# Side-chain variants of a minibinder against the toxin CcdB

CcdB is a bacterial toxin, found in Pseudomonadota, that poisons DNA gyrase. The site considered here spanned helices, strands and loops, and combined hydrophobic patches with exposed backbone groups and acidic side chains.

Target sequence: MARFDIYPNPIEPDRADFPFVLEIQSDLLYQFAERVCVPLARPGAFPGMTARFNPAIVVSHHTVHLHPLGIAVFLQSELRQSCNSAKAQMLEIETALDMLLRGY

The starting binder, an 81-residue helical protein: SEEERKIQRFLSHFGLDPNDLDARFLAYIVALGTTARKRFREVYGDDPKAKALNERLRARQAAVIESAGYDADGAERAVNS

Backbone model:
């Protein structure tokens, strides 16, 4: 389990619009049972997405978008085996998270 | 930064050591989640899908706060004060 790892979304009602979640928690914080994750939205799940705030991420054969407004806490025991990693897109993801906190 | 301001308000409200990593991690979770819940509501309003999602996300944050021994409603108010 590492930062930017992608998991199937454990919240069943959310899976239709958010099939995956992306871990953003620093690896230095892995001692905690909690994991901070951002859901990855299907195209068209919500209006008003932009390339900077909602960067596209490819998971297997699906294009999904980071959805920082949906940021949430999960227990590590809820997160199954990772199915991909977005570590190569670290800068885009960090930019989007900065936009959440500083205002966009 | 606005993030650090929210973290400091949480730490001060509960009388927590600003160098305690556990306390800062919890404050960080609250600062992010509270900001996101507020902005989500501002963007999507009364849309039923968005409202249901936002409530599930809020409940998860509250559970983490209360499992750490703090009042969830007080924590949310503290970071926005």
């Amino acid at each position: 389990m590492a930062r930017f790892d992608i998991y199937p979304n454990p919240i069943e009602p959310d899976r239709a619009d958010f099939p995956f979640v992306l871990e953003i928690q620093s690896d230095l914080l892995y001692q905690f049972a909690e994991r901070v994750c951002v859901p990855l939205a299907r195209p068209g799940a919500f209006p008003g997405m932009t390339a900077r705030f909602n960067p596209a991420i490819v998971v297997s054969h699906h294009t999904v978008h980071l959805h920082p407004l949906g940021i949430a806490v999960f227990l590590q025991s809820e997160l199954r085996q990772s199915c991909n990693s977005a570590k190569a897109q670290m800068l885009e993801i960090e930019t989007a998270l900065d936009m959440l906190l500083r205002g966009y | 930064s606005e993030e650090e301001r929210k973290i400091q308000r949480f730490l001060s409200h509960f009388g927590l050591d600003p160098n305690d990593l556990d306390a800062r991690f919890l404050a960080y979770i609250v600062a992010l989640g509270t900001t996101a819940r507020k902005r989500f509501r501002e963007v999507y309003g009364d849309d039923p899908k968005a409202k249901a999602l936002n409530e599930r996300l809020r409940a998860r944050q509250a559970a983490v706060i209360e499992s750490a021994g703090y009042d969830a409603d007080g924590a949310e108010r503290a970071v926005n004060s």

Helix 2 of the binder ran across target residues F32, V73, I71, L69 and F46. Helix 3 passed the target's D14, D17, G70 and E78, while helix 1 touched its L101.

All structures and binding outcomes described here came from computation, not from experiment. Each design carried one mutation in the binder and was compared with the parent sequence, meaning the best sequence up to that point.

## 1. R56V

R56V was predicted to diminish binding greatly. In the parent sequence, R56 on helix 3 rested against target P13 and formed a salt bridge with target D14. Valine is short, uncharged and poorly suited to helices, any of which may have mattered. The model could not place this variant reliably, so its contacts could not be examined, and arginine was kept.

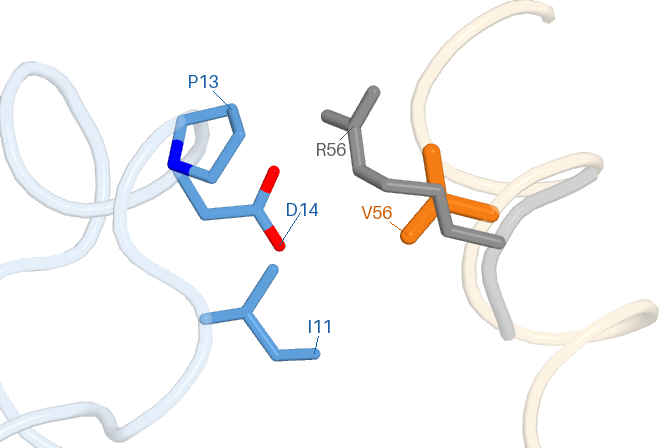
R56V is shown with the old side chain in gray, the new one in orange, and target residues I11, P13 and D14 in blue. Only one of the repeated predictions is pictured each time, with dashes for its possible hydrogen bonds; the text goes by what most predictions agree on, which may be fewer bonds.

## 2. R56S

With R56S, the modelled interface deteriorated. Serine only grazed target D14, replacing neither the salt bridge nor the contact with target P13. On helix 2, binder I29 gained contact with target E34, but binder R37 lost its hydrogen bonds to the backbone of target L69 and I71. A small polar group apparently could not stand in for a long, charged one, and the mutation was dropped.

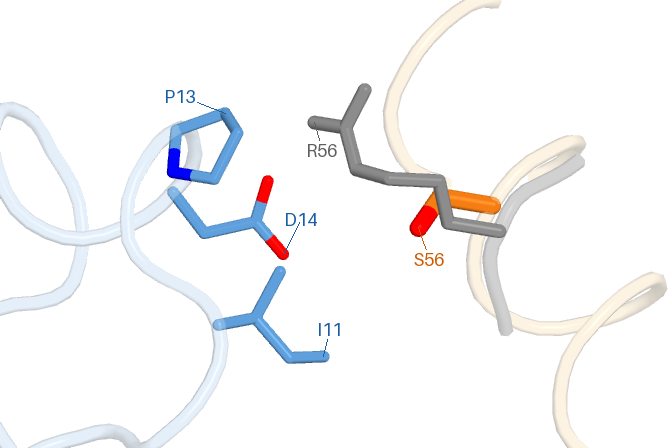
R56S is shown beside target I11, P13 and D14.

## 3. R56Y

The R56Y design was far inferior by the score and was set aside. No dependable bound arrangement emerged. Tyrosine is large and can donate a hydrogen bond, which suggested that size and polarity were not enough to replace arginine beside target P13 and D14.

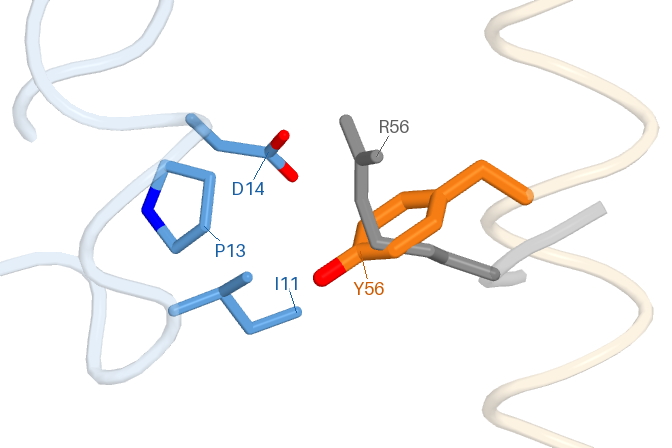
Target I11, P13 and D14 are drawn around R56Y.

## 4. R56L

R56L made the design much less likely to bind, by the model, and its position on the target was again uncertain. Leucine favors helices, so poor helix formation could not explain all the losses at this position. The simpler inference was that each replacement lacked the positive charge that paired with target D14. The parent sequence retained R56.

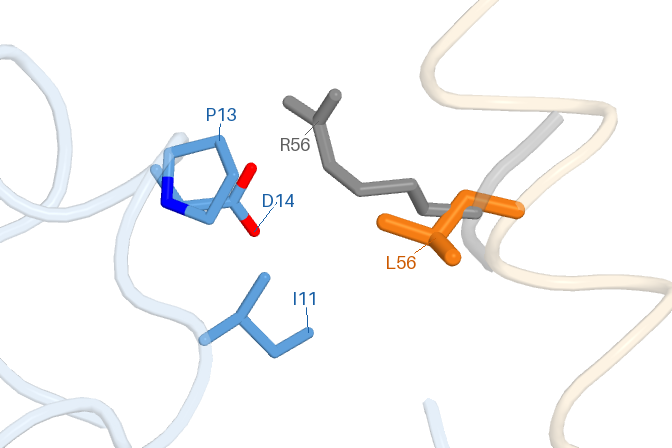
R56L appears with target I11, P13 and D14.

## 5. L21H

L21H left predicted binding about the same and was not adopted. At this helix 2 position, leucine and histidine alike only brushed target F32, although neighboring binder D22 lost its contact with that ring in the variant. A side chain so lightly engaged probably had little to lose by becoming more polar.

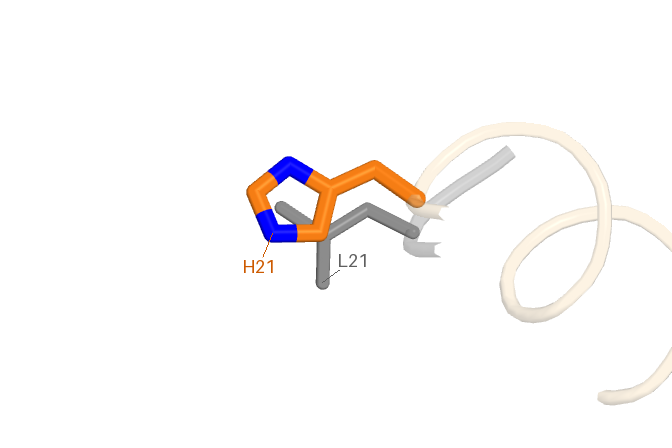
L21H is shown with no target residue near enough to draw.

## 6. F40P

F40P was inferior by the score. The phenylalanine, on helix 2, had lain against target F46 and L69, whereas proline made no lasting contact. Binder Y44 also lost its packing and backbone hydrogen bond with target P47, and binder R39 lost its bond to the backbone of target L100. New contacts elsewhere, including binder R39 with target L69, did not compensate.

Proline removes the aromatic ring and also lacks the amide hydrogen that a helix needs, so either effect could have contributed. F40 stayed.

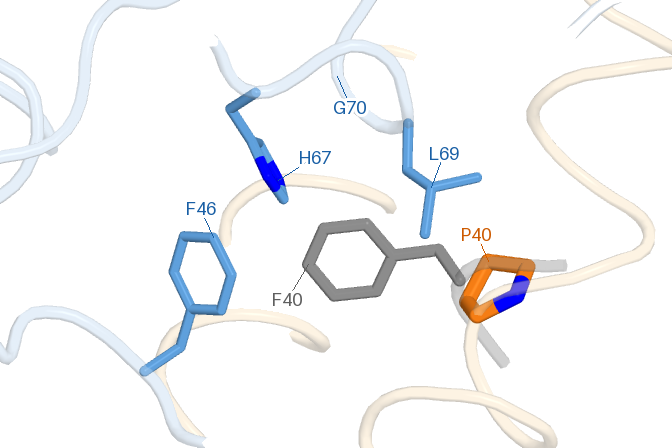
F40P is shown among target F46, H67, L69 and G70.

## 7. R24K

The score was essentially unmoved by R24K. Neither residue at this helix 2 position touched the target consistently, although binder L21 settled against target F32 in the variant. The exchange preserved a positive charge away from the interface, which fitted the neutral result. The parent sequence was unchanged.

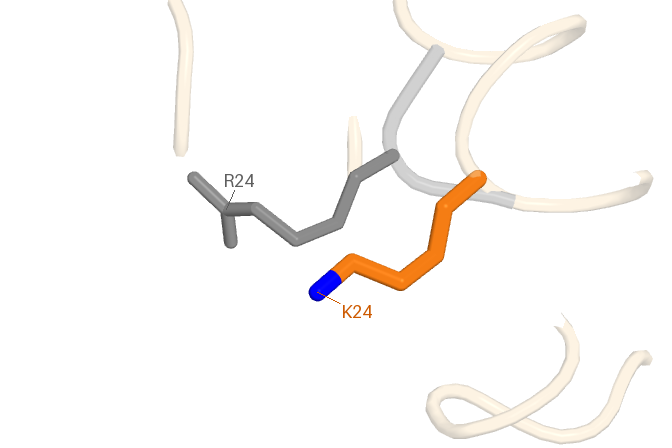
R24K appears without target residues, none being close enough to include.

## 8. E2K

E2K made little difference to predicted binding and was not carried forward. Glutamate on helix 1 had skimmed target L101, and lysine instead lay against target G103, while binder R37 lost its hydrogen bond to the backbone of target L69. Neither side chain formed a salt bridge with the target, which may explain why charge reversal was tolerated.

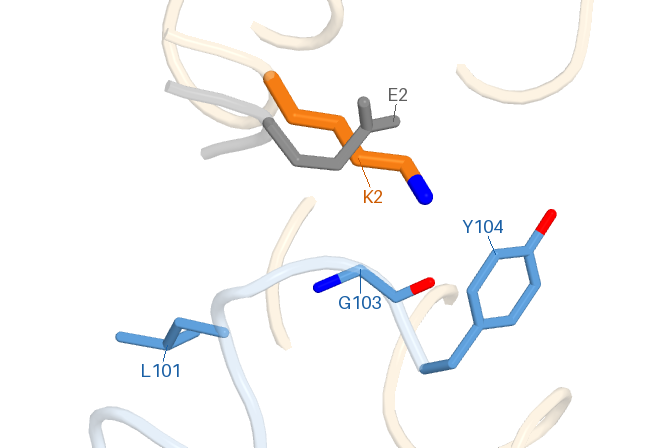
E2K is shown near target L101, G103 and Y104.

## 9. I29V

By the model, the I29V design was about as likely to bind as the parent sequence. Both side chains reached from helix 2 to target V73. Valine is one carbon smaller but similarly branched and hydrophobic, which seemed sufficient for this contact. Isoleucine remained.

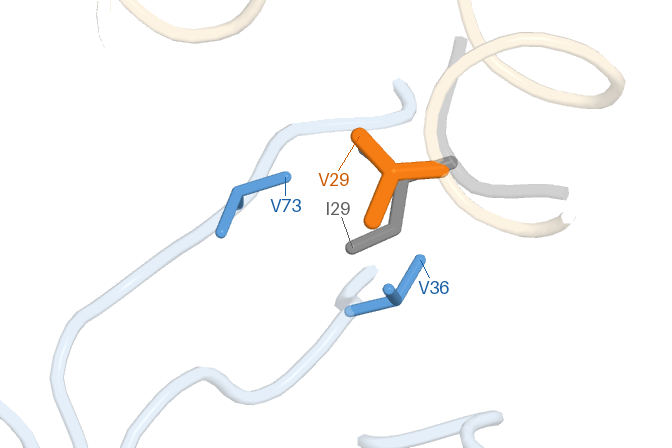
Target V36 and V73 are drawn beside I29V.

## 10. L32V

L32V was predicted to boost binding and entered the parent sequence. Leucine on helix 2 had contacted target I71 and L101, and valine kept the same hydrophobic partners. The smaller side chain may have fitted more easily between them, but the contacts themselves did not explain the gain.

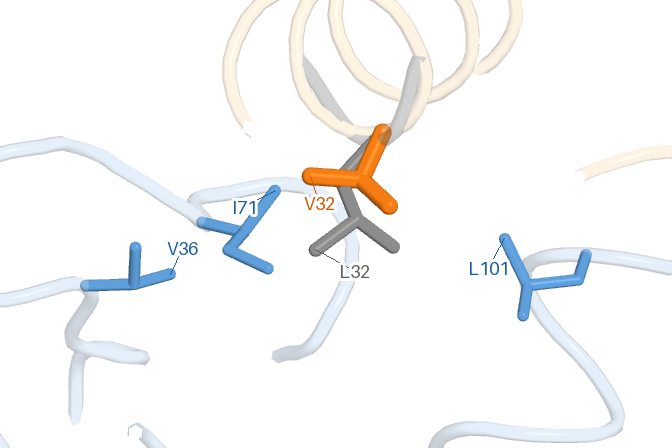
L32V is shown with target V36, I71 and L101.

## 11. L57N

With L57N, the modelled interface improved greatly. Leucine on helix 3 had simply rested on target G70. Asparagine formed a hydrogen bond to the backbone of that glycine and also lay against target A72. Glycine has no side chain to shield its polar backbone, so a compact amide plausibly suited this spot better than a hydrocarbon.

Other contacts shifted too: binder E2 and T35 engaged target L101, while binder R37 gave up its hydrogen bonds to the backbone of target L69 and I71. The gain therefore could not be assigned to the new bond alone. The parent sequence now carried V32 and N57.

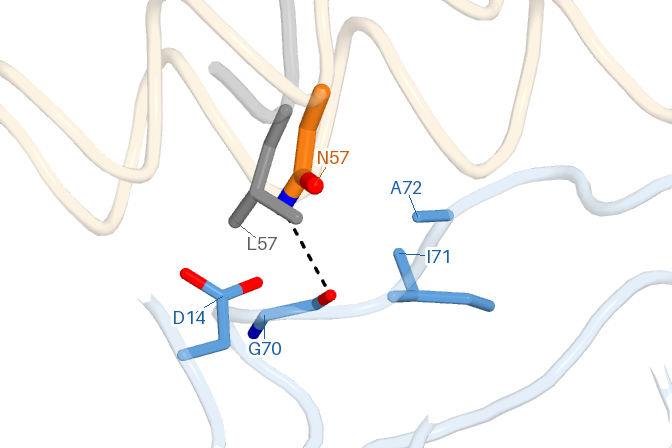
L57N appears alongside target D14, G70, I71 and A72.

## 12. V32L

Restoring leucine through V32L left the score about level. Either residue contacted target I71 and L101, as before. The advantage of valine in design 10 was thus not evident once N57 was present, suggesting that it depended on the surrounding sequence or was not robust. V32 was retained.

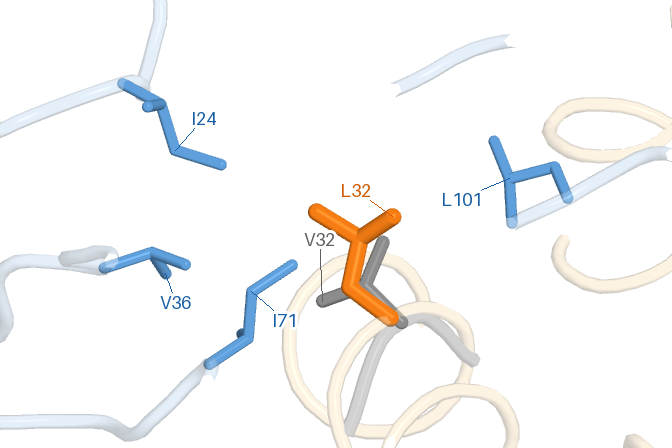
V32L is shown among target I24, V36, I71 and L101.

## 13. N57Y

N57Y was predicted to diminish binding sharply. Tyrosine touched target I11, G70 and A72 and hydrogen-bonded to target D14, but the bond to the G70 backbone was gone. Binder E2 and T35 also parted from target L101, and binder A50 from target F46, although binder R39 gained a bond to the backbone of target M99.

Leucine and tyrosine had both fared much worse than asparagine. The position apparently favored a small residue able to bond to the target backbone over a larger one with wider reach. N57 stayed.

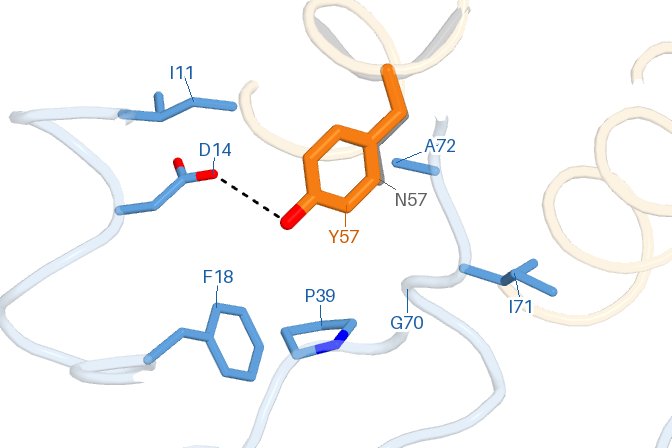
N57Y is shown with nearby target residues including I11, D14, G70 and A72.

## 14. D22I

The modelled interface was neither better nor worse with D22I, which was not kept. Aspartate and isoleucine each lay against target F32 from helix 2. Offering that aromatic ring a more hydrophobic neighbor, and removing a negative charge, brought no evident benefit.

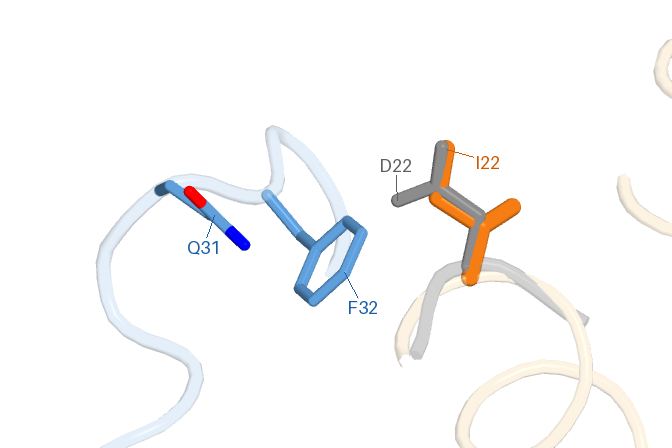
D22I appears next to target Q31 and F32.

## 15. D22R

The D22R design was superior by the score. Arginine preserved the contact with target F32 and added a salt bridge to target E34. Nearby, binder F25 reached target V36 and binder I29 reached target E34, while binder E2 and R39 lost contact with target L101 and L100, respectively.

Because isoleucine had removed the negative charge without effect, the gain probably came from a positive group long enough to reach the glutamate. R22 joined V32 and N57 in the parent sequence.

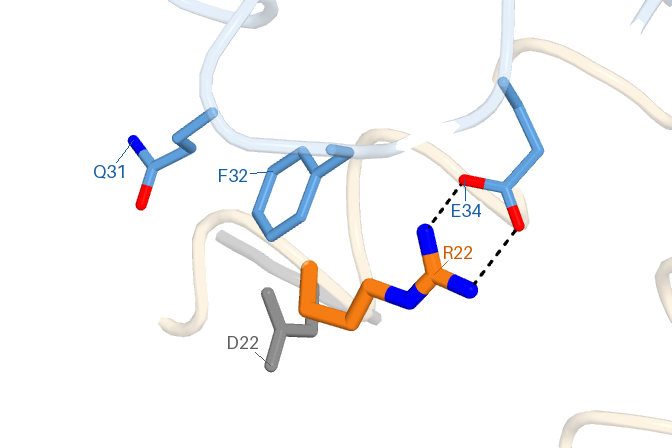
D22R is shown with target Q31, F32 and E34.

## 16. Y28A

Predicted binding held roughly steady with Y28A. Tyrosine on helix 2 had touched target V36, whereas alanine had no persistent partner, and binder A36 lost its contact with target I71. Despite its size, the ring seemed to contribute little to the interface. The mutation was not adopted.

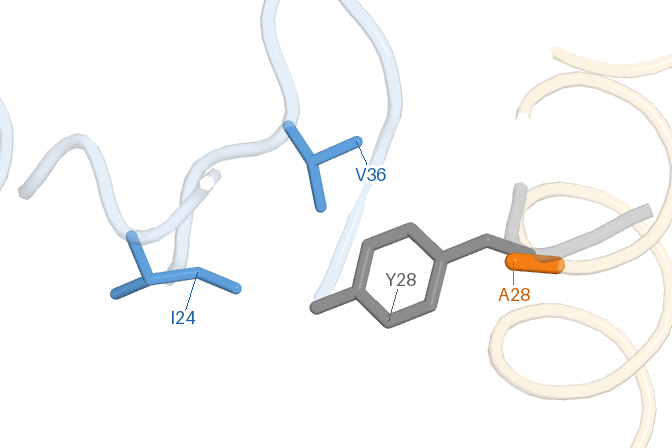
Target I24 and V36 are drawn near Y28A.

## 17. R60K

R60K scored on a par with the parent sequence. Arginine on helix 3 had contacted target I11 and F74, bonded to the backbone of target V73 and formed a salt bridge with target E78. Lysine reproduced all of this and also leaned on V73. A long, positively charged side chain of either kind appeared to serve, and R60 remained.

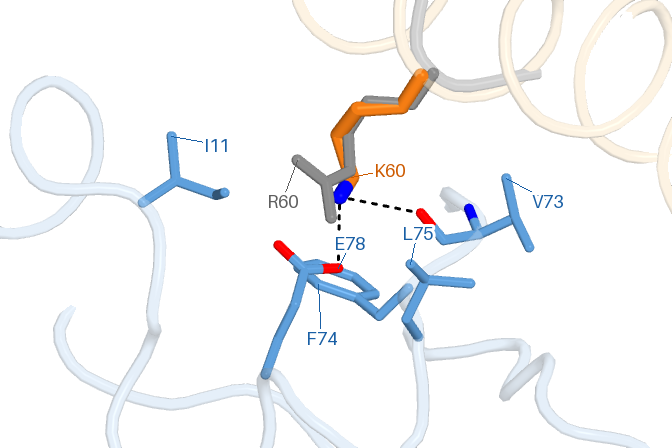
R60K is shown among target I11, V73, F74, L75 and E78.

## 18. R39Y

R39Y left the design about equally likely to bind, by the model. Arginine on helix 2 had hydrogen-bonded to the backbone of target M99. Tyrosine instead lay against target L69 and Y104, while binder A36 lost contact with target I71. The new packing may have offset what was lost, and the parent sequence stood.

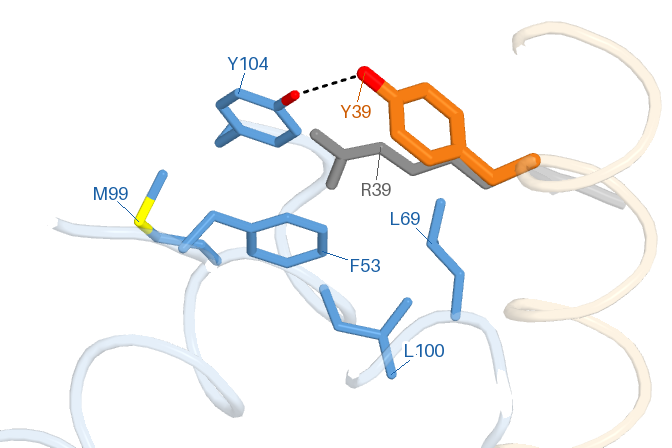
R39Y appears with target F53, L69, M99, L100 and Y104.

## The resulting binder

The best sequence was design 15, which combined D22R, L32V and L57N. It was far superior to the starting binder by the score, and its interface was predicted with confidence.

Final sequence: SEEERKIQRFLSHFGLDPNDLRARFLAYIVAVGTTARKRFREVYGDDPKAKALNERNRARQAAVIESAGYDADGAERAVNS

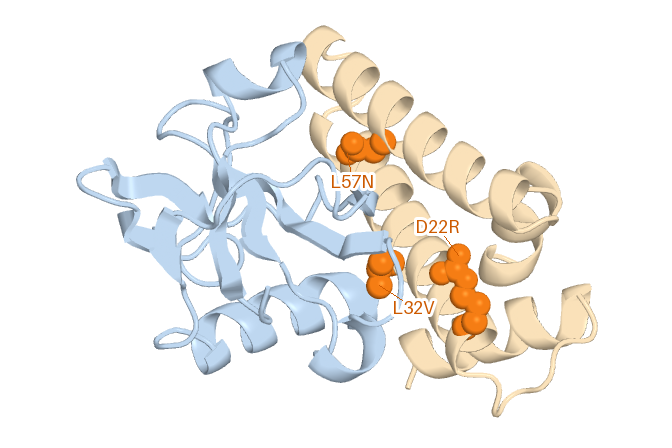
The whole final complex is shown with the target in pale blue, the binder in pale orange, and side chains that differ from the start as orange spheres.

## What CcdB wants from a binder

On helix 3, the predictions favored well-matched polar side chains. The clearest preferences were for arginine at position 56, opposite target D14, and asparagine at 57, against the backbone of target G70. Position 60 accepted either arginine or lysine opposite target E78.

On helix 2, they favored arginine at 22 to reach target E34, and phenylalanine over proline at 40, against target F46 and L69. Medium-sized aliphatic residues served at 29 and 32, with valine preferred at 32 in only one background. Binder F25, Y44 and K49 also made modelled contacts but were never varied, while positions 2, 21, 24, 28 and 39 tolerated the one substitution tried at each.

The predictions argued against an uncharged residue at 56, a bulky one such as leucine or tyrosine at 57, and proline at 40.